# Design review: a nanobody against a Bacillota SGNH hydrolase-type esterase domain-containing protein

Target sequence: MKKHIVCFGDSNTHGYCARTGGRFGEEQRWTCLLQNKLGEEYLIIEEGLSGRTTCFSDPIHEGLNGLEYIYPCLMSHEPVDLLVIMLGTNDTKERFGSSAACIALGLKRLVQKAMATVDCWRGGRANILIVTPQNIHPNYARTEIAETMGAGCAQKSEKLAEEFRKIAELMGCHYLDGNKVITAEPNDIDYMHLTEQGHWQLAEALAEDIREILS

Starting nanobody (VHH): EVQLLESGGGEVQPGGSLRLSCAASGFTFSISILSWYRQAPGKQREWVSTIRLKGKSYYAESVKGRFTISRDNAKNTLYLQMSSLRAEDTAVYYCATSLHLSPNGSGEEDMDYWGQGTLVTVKP

The target site centred on a strand, H174 to D177. Around it lay helical residues, including R165, E169, K180 and the acidic group E208, D209 and E212, and the loop residues G172, C173 and S215.

All structures here were modelled, and every binding outcome is a prediction from those models rather than a measurement. Numbering is sequential along each chain, with no antibody scheme applied. Each candidate was compared with its parent sequence, the best design up to that point.

## 1. I31P+K54V+D110Y

Computed binding went down sharply with I31P+K54V+D110Y, so the starting sequence stayed. In the parent, I31 had rested against target G172 to H174, K54 had hydrogen-bonded to the backbone of target I213 and S215, and D110 had paired with target K180. The candidate could not be placed reliably, leaving the cause unresolved.

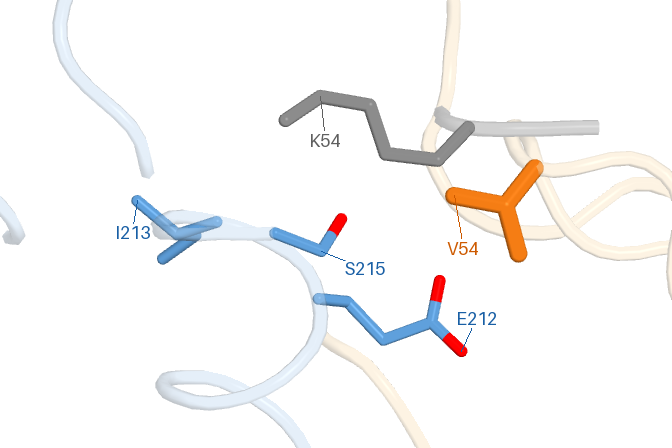
K54V beside target E212, I213 and S215, with the old side chain gray, the new one orange and target residues blue. Here and below, any dashes link polar atoms that lie close in one sampled model; the text counts only contacts that most of the models share.

## 2. I31N+H100S+P103V+G105P

I31N+H100S+P103V+G105P ranked higher and became the parent sequence. N31 hydrogen-bonded to the backbone of target G172 and C173, where isoleucine had only packed. The smaller S100 retained histidine's contacts with target Y175 and the D177 backbone. V103 gave up proline's contact with target V181, and position 105 remained unengaged. The added polar bonds may have helped, though no substitution was isolated.

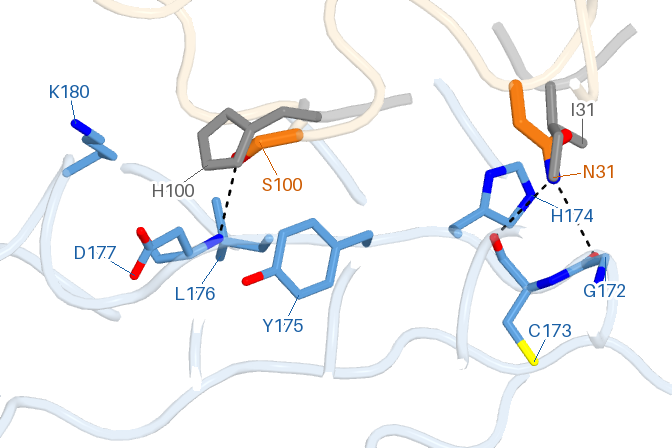
H100S and I31N with target G172 to D177 and K180.

## 3. S32H+Y58E+S106T

Predicted affinity rose with S32H+Y58E+S106T, and all three were carried forward. Unlike serine, H32 packed against target E169 and hydrogen-bonded to it, while E58 and T106 made no lasting contact. A longer donor reaching that carboxylate plausibly outweighed losses elsewhere, including the S100 bond to target D177.

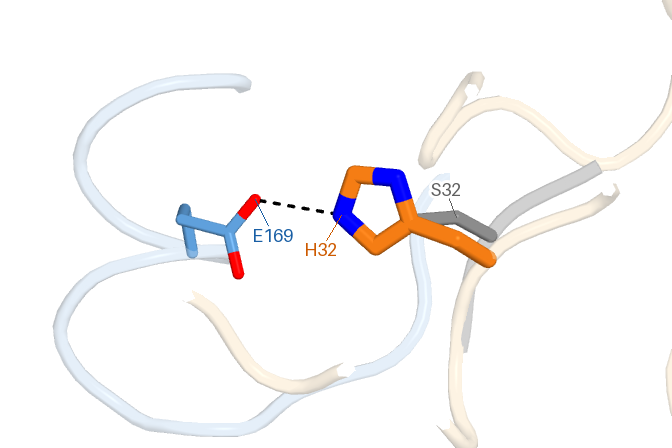
S32H beside target E169.

## 4. L53G+L99G+S102T

L53G+L99G+S102T was a far poorer predicted binder and was dropped. L53 had lain against target E212, and L99 against target A168, E169 and Y175, while S102 had only grazed the surface. No dependable pose emerged, but the glycines probably removed packing and loosened both loops.

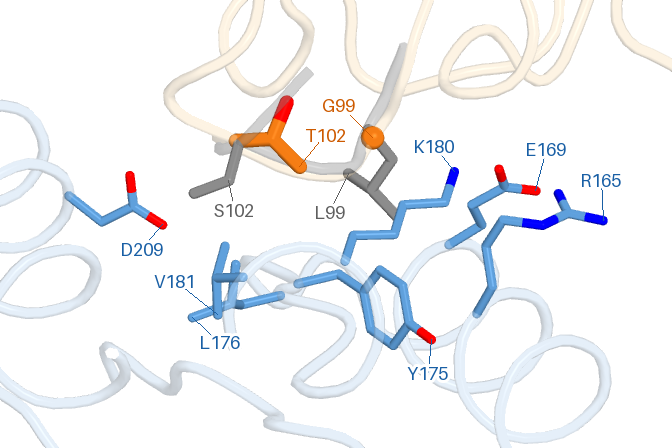
L99G and S102T with nearby target residues, including E169, Y175 and D209.

## 5. L53R+S100A+D112S

The candidate carrying L53R+S100A+D112S ranked far lower, leaving the parent in place. In a shifted pose, R53 bonded to the backbone of target I213 in place of leucine's hold on E212. A100 touched target A168 rather than Y175, and S112 replaced a salt bridge to target R165 with hydrogen bonds to R165 and E169. These contacts apparently did not repay those lost.

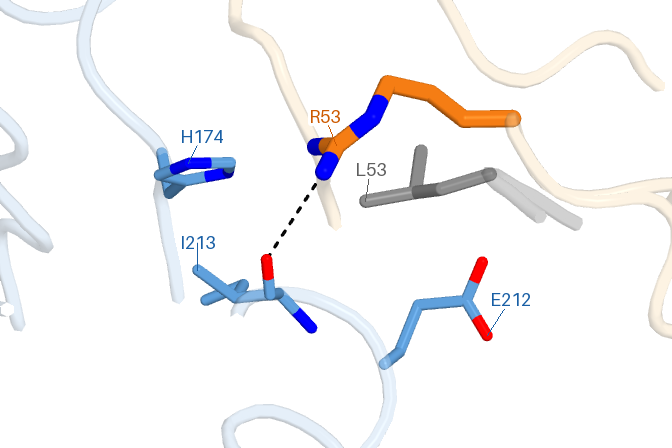
L53R with target H174, E212 and I213.

## 6. N31R+K54S+K56S

With N31R+K54S+K56S, predicted affinity fell and the parent was kept. R31 bonded to target G172 and H174, and position 56 stayed out of contact. S54, presumably too short, lost lysine's bonds to the backbone of target E212, I213 and S215. The backbone pairing of binder L101 with target Y175 also disappeared.

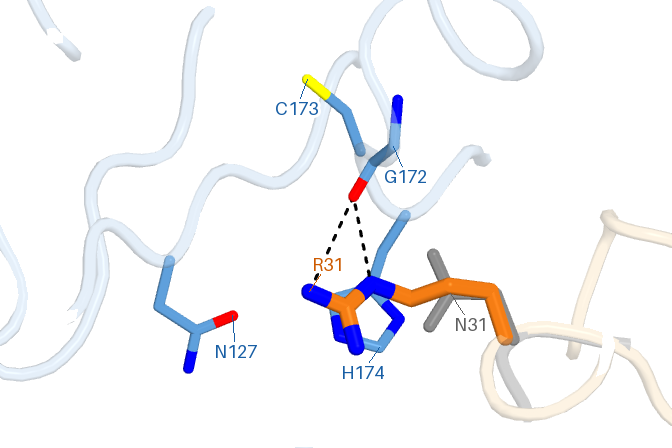
N31R with target N127, G172, C173 and H174.

## 7. T28N+G107K+D110N

Computed binding went up with T28N+G107K+D110N, which became the parent sequence. N28 kept its backbone bond to target E169 and used its amide to bond to that residue's backbone and side chain. N110 held target K180 by a hydrogen bond instead of a salt bridge, and K107 made no stable contact. Binder R52, S100 and S102 gained bonds to target E208, D177 and A205 respectively, although N31 and K54 lost some contacts. The benefit may therefore have been spread across the loops.

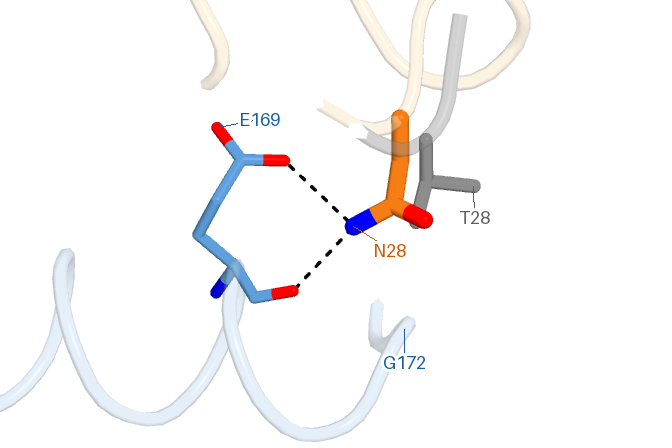
T28N beside target E169 and G172.

## 8. N28K+R52N+K54T

N28K+R52N+K54T ranked lower and was set aside. K28 touched target G172 but lost the bonds to E169. N52 and T54 merely rested against target E212, without arginine's salt bridges to E208, D209 and E212 or lysine's bonds to the backbone. Removing positive charge beside this acidic helix was a likely cost.

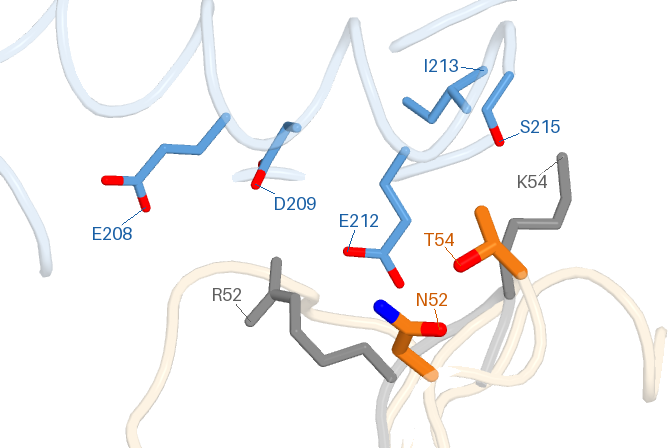
R52N and K54T with target E208, D209, E212, I213 and S215.

## 9. N31E+S100Y+Y113T

Predicted affinity fell steeply for N31E+S100Y+Y113T, which was not kept. E31 bonded to target H174 rather than the G172 backbone. Y100 packed more broadly but lacked serine's bond to target D177, and T113 lost tyrosine's bonds to target R165 and E169. Binder R52 also released target E208 and D209, suggesting a wider disturbance.

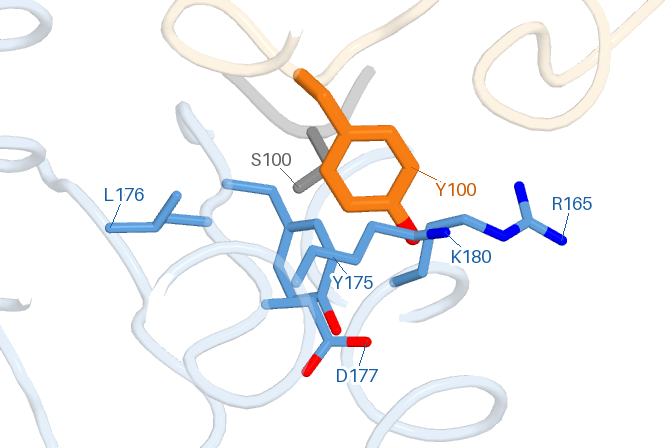
S100Y with target R165, Y175, L176, D177 and K180.

## 10. F27W+L99T+S102D

F27W+L99T+S102D ranked far below the parent sequence, which stood. W27 lost contact with target E169, T99 no longer covered target A168 and Y175, and binder N28 lost its bonds to E169. D102 put a negative charge near target D209, where serine had hydrogen-bonded, so repulsion probably contributed.

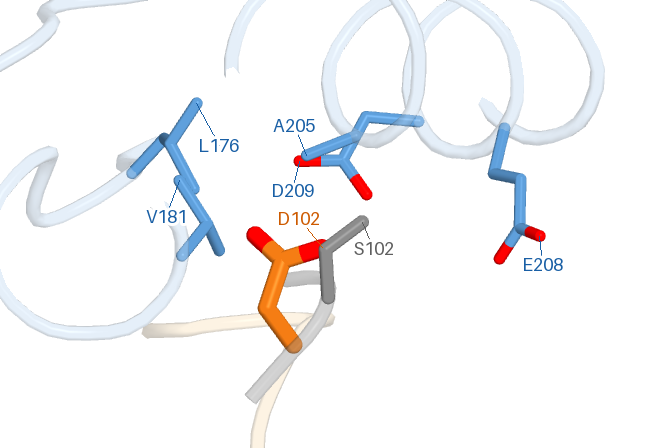
S102D with target L176, V181, A205, E208 and D209.

## 11. L53A+K54V+N110Y

A much poorer predicted binder came from L53A+K54V+N110Y, and it was discarded. The pose moved, with A53 and V54 touching target E212 but no longer hydrogen-bonding to it. Y110 and binder N104 made backbone bonds to target K180, while binder N28 lost its bonds to target E169. The gains near K180 seemingly could not compensate.

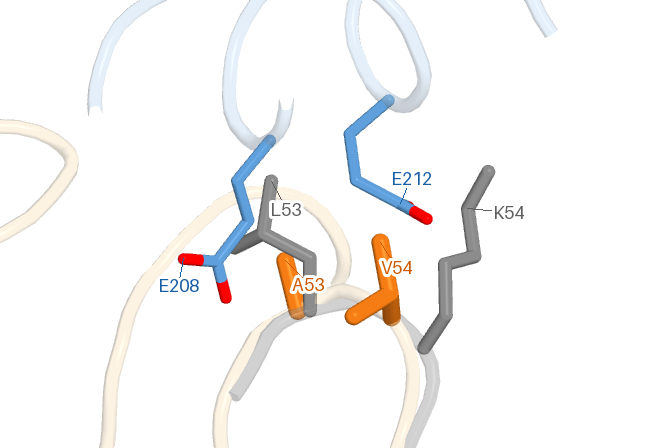
K54V and L53A with target E208 and E212, the old binder overlaid on the new pose.

## 12. H32K+L99F+S102H

H32K+L99F+S102H sent computed binding far down and was not retained. K32 formed a salt bridge with target E169, but F99 lay against target R165 instead of leucine's patch. H102 touched target V181 and lost serine's bonds to A205 and D209. The larger rings may not have fitted where the original side chains sat.

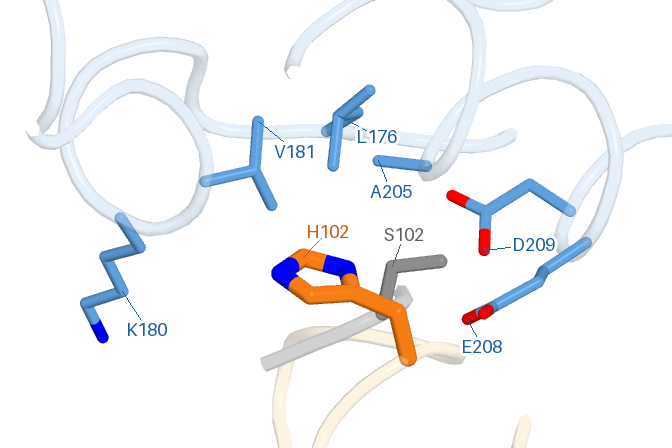
S102H with target L176, K180, V181, A205, E208 and D209.

## 13. N28T+N31T+N110D

The combination N28T+N31T+N110D ranked lower, so the parent remained. T28 lacked the amide's bonds to target E169, and T31 packed against target H174 without bonding to G172. D110 only brushed target K180, so restoring the charge did not restore the salt bridge. Weaker hydrogen bonding by CDR1 was one plausible cause.

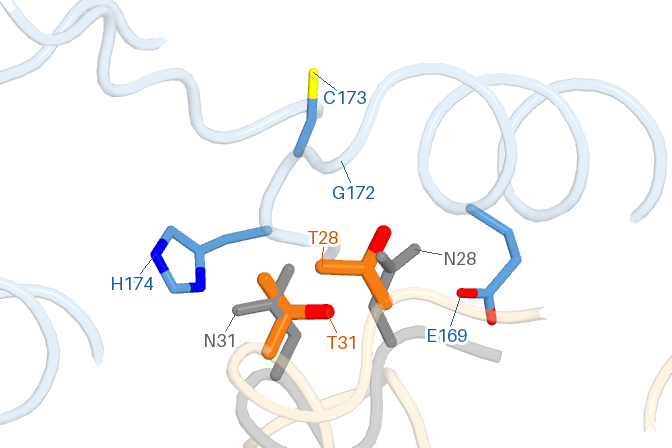
N28T and N31T with target E169, G172, C173 and H174.

## 14. S100Y+S102R+Y113K

Predicted affinity fell with S100Y+S102R+Y113K, and the candidate was dropped. R102 and K113 formed salt bridges with target E208 and E169 respectively, and Y100 packed against target R165, Y175 and K180. However, the serines' hydrogen bonds to target D177, A205 and D209 vanished, as did those of binder N28 to E169. The new charge pairs apparently fell short of replacing them.

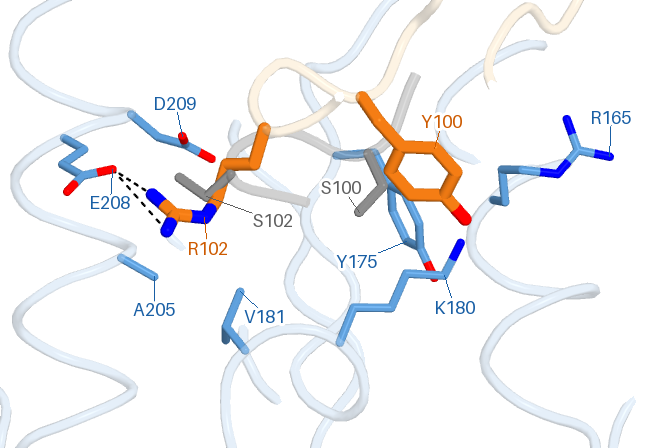
S102R and S100Y with nearby target residues, including Y175, K180, E208 and D209.

## 15. N31T+K54H+N110E

N31T+K54H+N110E was a poorer predicted binder and did not replace the parent. T31 again traded the bond to target G172 for packing against H174. H54 reached the backbone of target E212 but not S215, and E110 made no lasting contact with target K180 despite its opposite charge. Any of these lost bonds could have mattered.

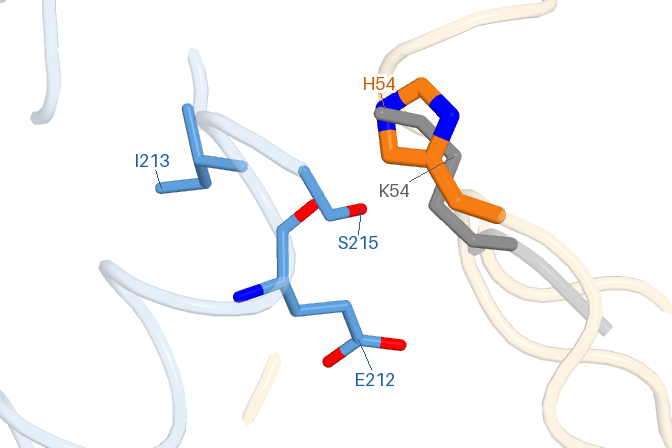
K54H with target E212, I213 and S215.

## 16. L53F+S100T+L101I+S102M

Computed binding went down heavily with L53F+S100T+L101I+S102M, and the parent was retained. F53, T100 and I101 still touched the target but lost hydrogen bonds to its E212, D177 and Y175 respectively, while M102 disengaged. Adjacent β-branched residues may have distorted the CDR3 stretch that paired with the target strand.

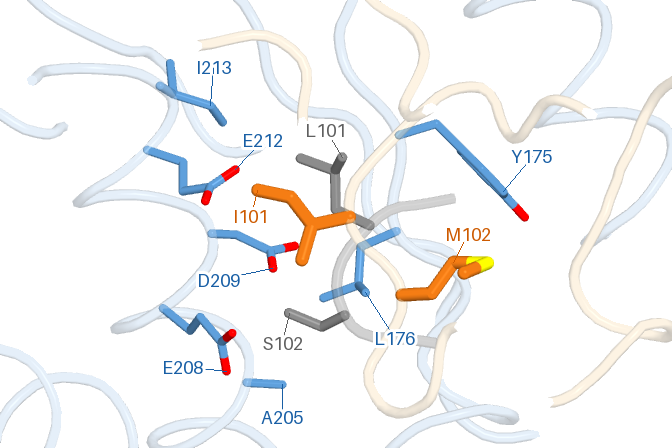
L101I and S102M with nearby target residues, including Y175, A205, D209 and I213.

## The best design and what the predictions favor

Candidate 7 was the best overall, combining the substitutions of candidates 2, 3 and 7. It ranked far higher than the start, and its interface was confidently modelled.

Final sequence: EVQLLESGGGEVQPGGSLRLSCAASGFNFSNHILSWYRQAPGKQREWVSTIRLKGKSEYAESVKGRFTISRDNAKNTLYLQMSSLRAEDTAVYYCATSLSLSVNPTKEENMDYWGQGTLVTVKP

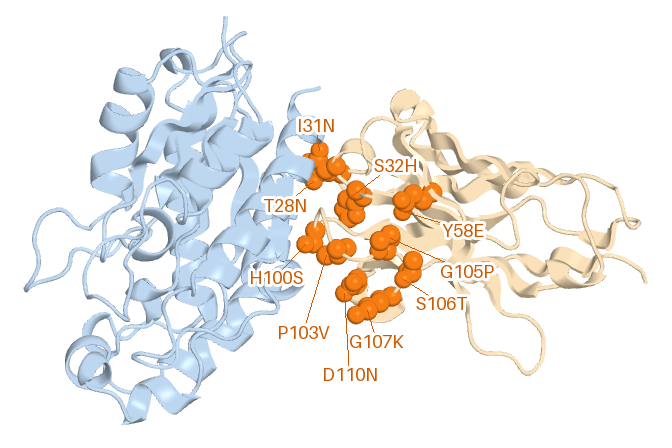
The final complex, with the target pale blue, the binder pale orange and side chains that differ from the start as orange spheres.

Because substitutions always came in groups, preferences at single positions remain inferences. In CDR1, the predictions favored hydrogen-bonding side chains: N28 and H32 at target E169, with F27 packed alongside, and N31 at the target G172 backbone. In CDR2, they favored positive R52 and K54 flanking hydrophobic L53, set against the target's acidic helix and its end.

In CDR3, they favored leucines at 99 and 101, the latter backbone-paired with target Y175, and small hydroxyl side chains at 100 and 102. Polar N110, acidic D112 and aromatic Y113 completed the interface at target K180, R165 and E169.

The predictions argued against shrinking L53 or L99, removing the positive charges at 52 and 54, enlarging the serines at 100 and 102, or placing an acid beside target D209. Candidates that added packing or salt bridges while giving up the hydrogen bonds of S102 consistently ranked lower.